# Designing a minibinder against an Ichthyocystis protein

The target is a conserved Ichthyocystis protein with a polyketide cyclase/dehydrase and lipid transport domain.

Target sequence: MAHIYKEALLTYSAHQVFLVIADIPSYPLFLDWCDEAKIDERPSDNMVCATIGINFHGIKQSFQTQNTMIADQSIELSLLKGPFKRLRGLWLLNPIDNQSLSGCHVSFDIEYEFSHVMLEKAVGPVFDKITNSFVDSFVKRVKDVYGKF

Starting binder: MSEEEREYLIEFLELLKGKMPEIRKKFSKKGRKVGEKYKLIGPFKLPLNASDEDIDELIEKIKKQ

Modelled complex:
């Protein structure tokens, strides 16, 4: 069982950050390990099912999550398909604002357990590195999309 | 860094003064040690345990660049 928690303080609004996280089809543009990211289904306004494909040094895996969203506040990831016995993730966005400024505190909390020990040995170190880099990669994307800071 | 960007960053850091303990408390899980450094957007870093004095020092560093 792996448990990874990362956080950042940003000078971008919770809305700006939320839009970057929710823009799943763009993930291959800025996540170098990601070769596929697509929305498979939109069961409701606040729920999407998405497939993420990993390709890191010839190690290929994919998984599907159901993402449950509260706009500008949270994105919860629940496992639908993949090489995991369980996977659960949570993005939290909390605004740090006043009359003239917009910023936010962002956190990402993920737990996962691979379905088999041999698979864990082969893919686990790669997935650990990827998940530890999530927040930093999204922070960089936010800067690239919105500029200046 | 443009003067506009500098002023915005300074104003954001002023907003953070007095709020860092609340921010740490709100997002920290029970029993988890807060030791990871935050990255501010831009070239500067502000740790989660930054004091108001630490923030003031960063503001002065920014003003001098």

All structures and binding outcomes here are computed predictions, and none has been measured.

## Trial 1

Q: What do E5→D and K39→Y do to the starting binder?

A: Together they are predicted to improve binding. The start has no reliable docked position. Now binder D5, in the first helix, touches target F149, while Y39, on the binder's strand, lies against target E7, A8 and L9 and hydrogen-bonds to E7. Neither change can be credited alone. This design becomes the template, the base for further changes.

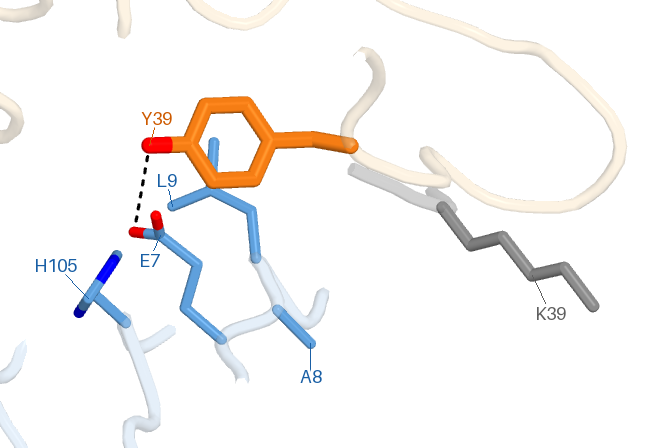
K39→Y near target E7, A8, L9 and H105, with the old side chain gray, the new one orange and target residues blue. These views use one predicted model apiece and draw its polar contacts as dashes; a bond that most other predictions lack is treated as absent in the text.

## Trial 2

Q: How does L40→W, on the binder's strand, fare?

A: It is predicted to be neutral. Leucine and tryptophan alike only graze target L9, so the larger ring seems to find nothing to grip. The template stays.

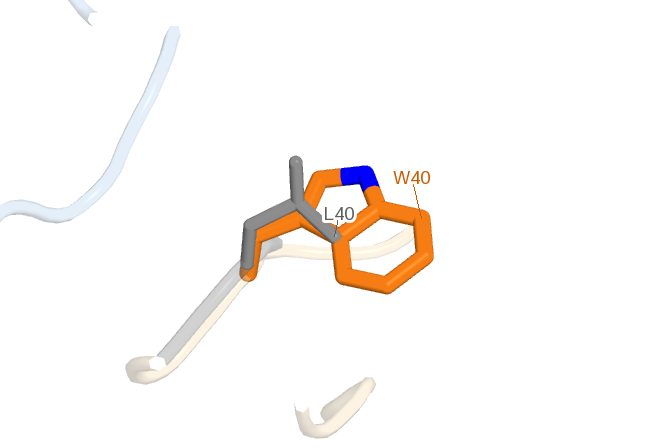
L40→W, with no target residue near enough to draw.

## Trial 3

Q: What follows from Y8→F in the binder's first helix?

A: Predicted binding is essentially unchanged. The ring still meets target T11, L101 and F149, but without its hydroxyl it loses hydrogen bonds to the backbone of target T11 and S102. Those bonds apparently add little here. The template keeps Y8.

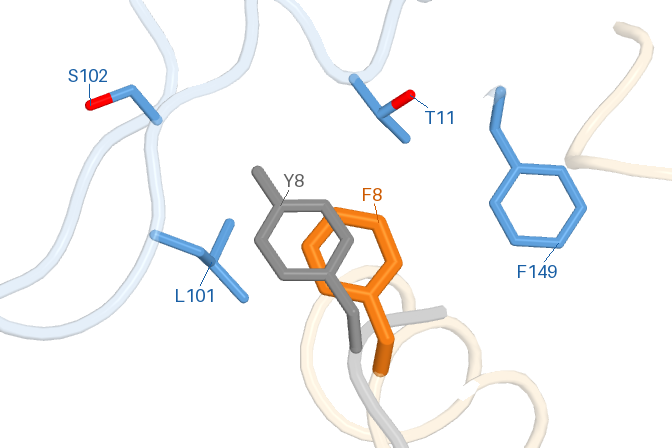
Y8→F beside target T11, L101, S102 and F149.

## Trial 4

Q: What does L40→F do to the binder?

A: Computed binding stays about level. Like leucine and tryptophan, phenylalanine just brushes target L9, suggesting that this side chain matters little in the present pose. The template keeps L40.

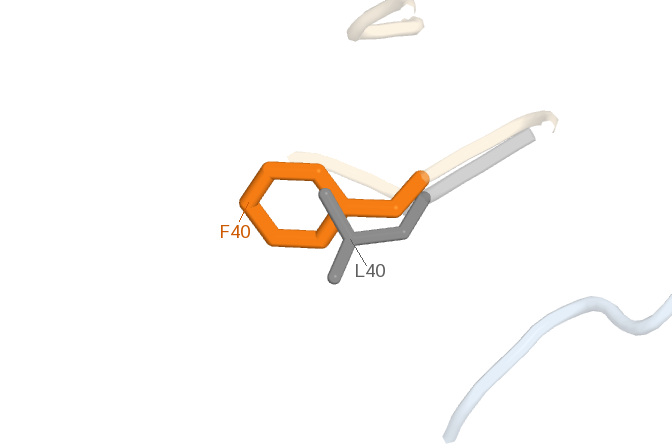
L40→F, with no target residue within drawing range.

## Trial 5

Q: How does the binder respond to D5→H with Y8→W?

A: It comes out far behind in the prediction. The binder can no longer be placed reliably, leaving no clear replacement for D5's contact with target F149 or Y8's with target T11, L101 and S102. The bulkier rings may fit poorly, but their effects cannot be separated. Both changes are dropped.

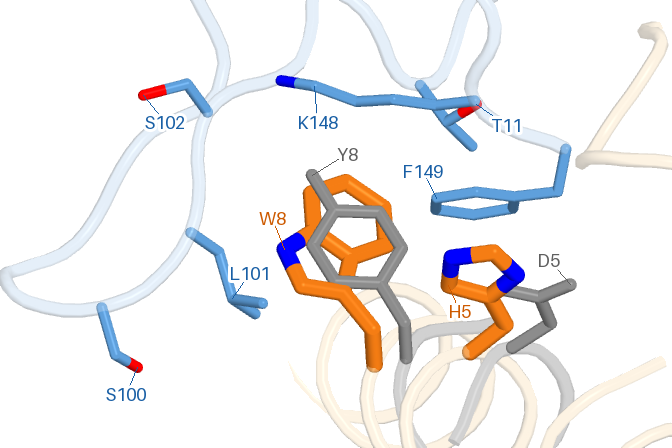
Y8→W and D5→H near target T11, L101, K148 and F149.

## Trial 6

Q: What about D5→L with L9→A in the binder's first helix?

A: The pair is predicted to impair binding. Both original residues touch target F149, and the variant's placement is uncertain. Losing the charge at binder position 5 or the hydrophobic bulk at 9 could be responsible. The template stands.

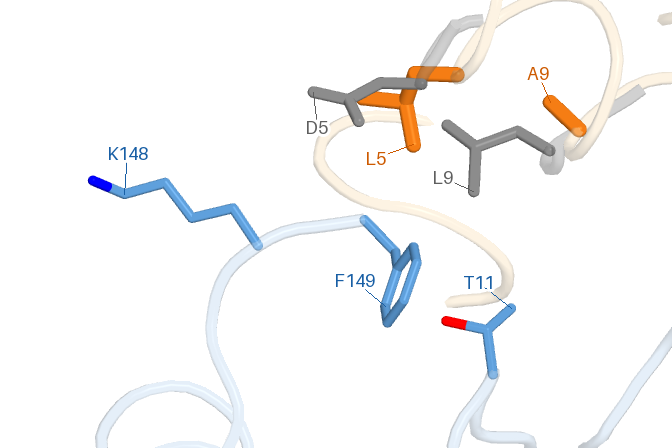
D5→L and L9→A near target T11, K148 and F149.

## Trial 7

Q: What happens when the binder takes D5→L and Y39→F?

A: Computed binding goes down sharply, and no dependable pose remains. Phenylalanine lacks the hydroxyl with which binder Y39 can bond to target E7, but the accompanying loss of binder D5 prevents blaming that alone. Neither change is kept.

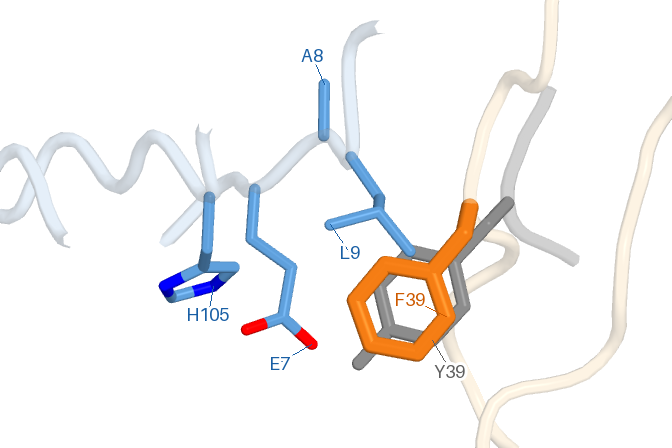
Y39→F beside target E7, A8, L9 and H105.

## Trial 8

Q: What is the effect of F12→Y in the binder's first helix?

A: The change is predicted to be neutral. Binder F12 rests against target L10, T11, I96 and G103. Tyrosine keeps T11 and G103, reaches L101 and hydrogen-bonds to I96's backbone, while binder L15 and L16 lose contact with target I96. Gains and losses may cancel. The template retains F12.

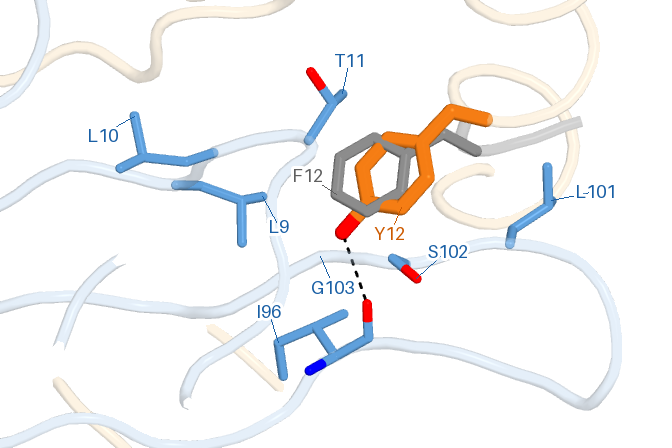
F12→Y among target L10, T11, I96, L101 and G103.

## Trial 9

Q: How does F12→L fare at the same binder position?

A: Predicted binding is greatly reduced, and the docking becomes unreliable. Since tyrosine is tolerated, the patch around target L10, T11, I96 and G103 seems to need a broad aromatic ring, which leucine cannot supply despite being hydrophobic. F12 stays.

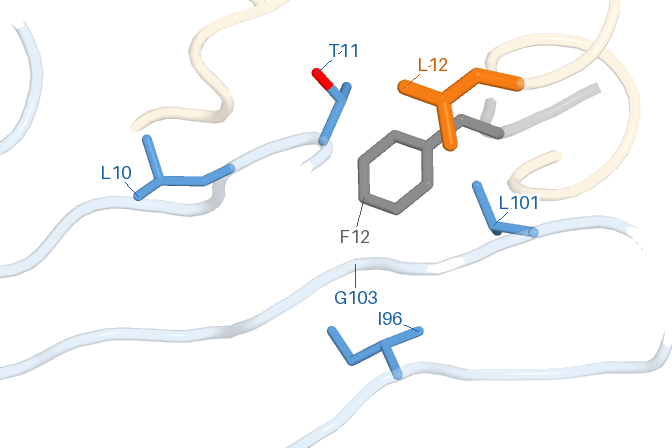
F12→L among target L10, T11, I96, L101 and G103.

## Trial 10

Q: What does L15→A do, a turn further along the binder's helix?

A: It is predicted to be deleterious. Binder L15 covers target I96, D97 and L101, whereas the alanine variant has no trustworthy pose. A methyl group is probably too short to cover this partly hydrophobic surface. The template keeps L15.

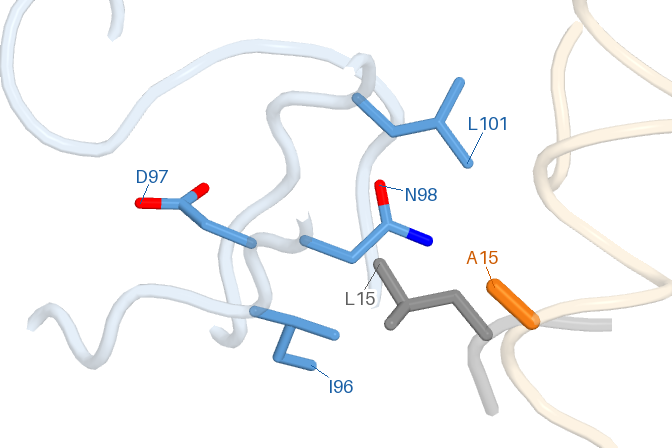
L15→A near target I96, D97, N98 and L101.

## Trial 11

Q: What results from combining L9→A and Y39→L in the binder?

A: The design falls far behind in the prediction, with its position on the target unresolved. It gives up both the leucine that touches target F149 and the tyrosine that bonds to target E7. Either loss could matter, and both changes are discarded.

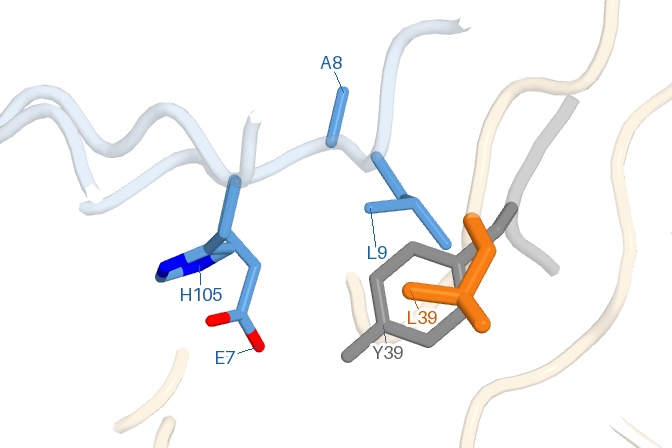
Y39→L beside target E7, A8, L9 and H105.

## Trial 12

Q: How does Y8→R affect the binder?

A: Computed binding goes up greatly. Arginine keeps tyrosine's contacts with target T11 and L101, including the hydrogen bond to T11's backbone, and also bonds to T11's side chain. Its long, flexible chain and hydrogen-donating tip may suit this loop better than a rigid ring.

The binder also appears to resettle. Its residues 5, 8 and 9 leave target F149, its F12 reaches target L9, and its F27 gains target L93 and V106, so the benefit may extend beyond position 8. This becomes the template.

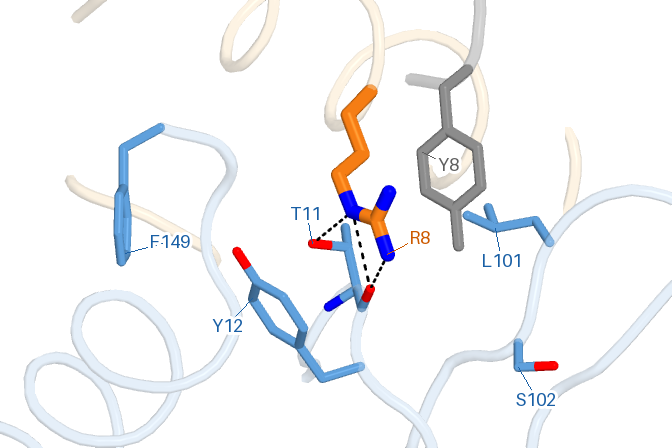
Y8→R near target T11, Y12, L101, S102 and F149.

## Trial 13

Q: What does D5→E, restoring the binder's starting residue, do?

A: It is predicted to be beneficial. In the current template, binder D5 forms a salt bridge with target K143. Glutamate preserves the bridge and also lies against the lysine, probably thanks to its extra methylene. E5 joins the template.

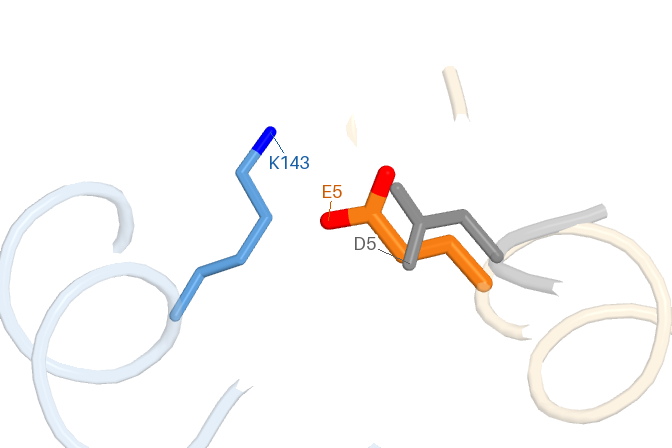
D5→E beside target K143.

## Trial 14

Q: How does F12→L fare in a binder carrying R8 and E5?

A: It is predicted to impair binding severely, again leaving no credible pose. Binder F12 now contacts target L9, L10, T11, I96, L101 and G103, a spread that leucine is probably too small to fill. The template keeps F12.

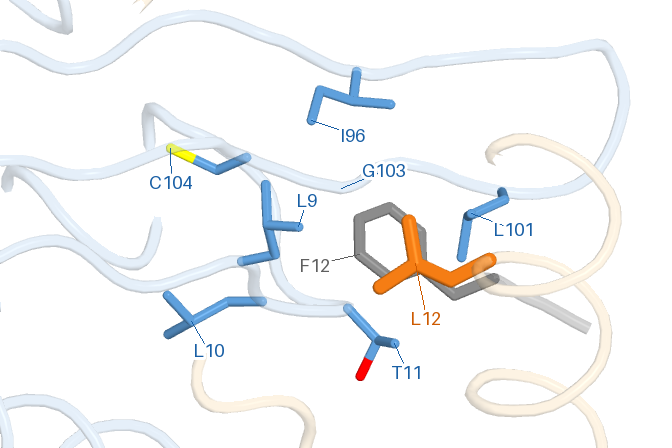
F12→L among target L9, L10, T11, I96, L101 and G103.

## Trial 15

Q: What follows from L40→Y on the binder's strand?

A: Predicted binding drops steeply. In this template, binder L40 makes backbone hydrogen bonds with target E7 and L9 and nestles against target A8 and D136. Tyrosine retains only the bond to L9, and binder F27 loses target L93, V106 and S107.

A ring may disturb the strand pairing now that this position sits close to the target. The neutral tryptophan and phenylalanine trials used a template in which it hardly made contact. L40 stays.

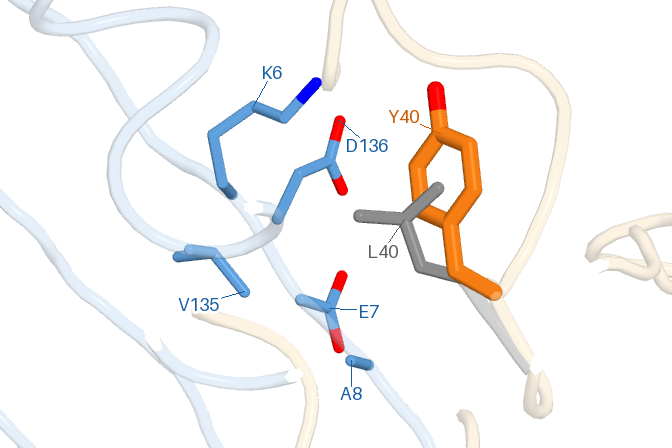
L40→Y near target K6, E7, A8, V135 and D136.

## Trial 16

Q: What is the effect of F27→L in a loop of the binder?

A: The change is predicted to be strongly deleterious. Binder F27 spreads over target L92, L93, N94, H105, V106 and S107, while leucine reaches only L92. A flat ring seems better suited to covering these neighbouring strands. The template keeps F27.

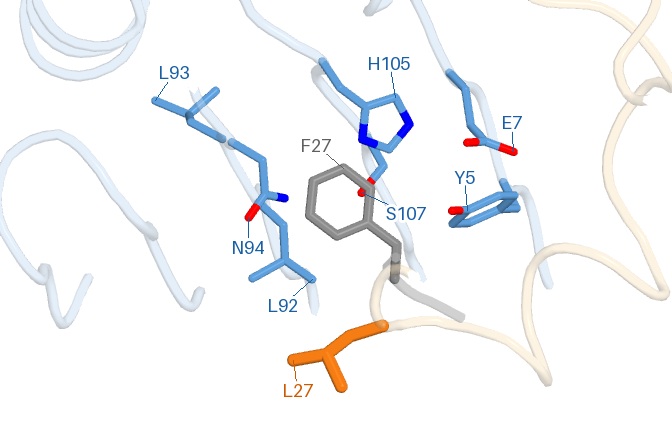
F27→L near target L92, L93, N94, H105 and S107.

## What this target wants

The best design is the template from trial 13. It differs from the start by Y8→R and K39→Y, has a confidently modelled interface and is predicted to bind far better.

Final binder: MSEEERERLIEFLELLKGKMPEIRKKFSKKGRKVGEKYYLIGPFKLPLNASDEDIDELIEKIKKQ

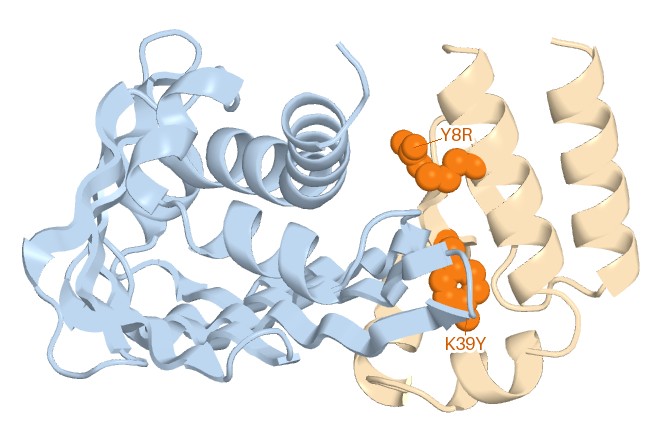
The final complex, with the target pale blue, the binder pale orange and side chains that differ from the start as orange spheres.

In the binder's first helix, the predictions favor glutamate at 5 to pair with target K143, arginine at 8 to bond with target T11, an aromatic ring at 12 between target T11, I96 and G103, and leucine at 15 over target I96. In the binder's loop, they favor phenylalanine at 27 across the strands bearing target L92 and H105.

On the binder's strand, they favor leucine at 40, whose backbone pairs with target E7 and L9. Tyrosine at 39, against target E7, L9 and H105, also looks useful, though it is never changed alone. Salt bridges from binder K30 to target E111 and binder R32 to target E7 appear in the model but are untested.

The predictions argue against leucine at binder positions 12 and 27, alanine at 15, and tyrosine at 40 once the strands are paired. Histidine or leucine at 5, tryptophan at 8, alanine at 9 and phenylalanine or leucine at 39 are disfavored only in combinations, so their individual effects remain uncertain.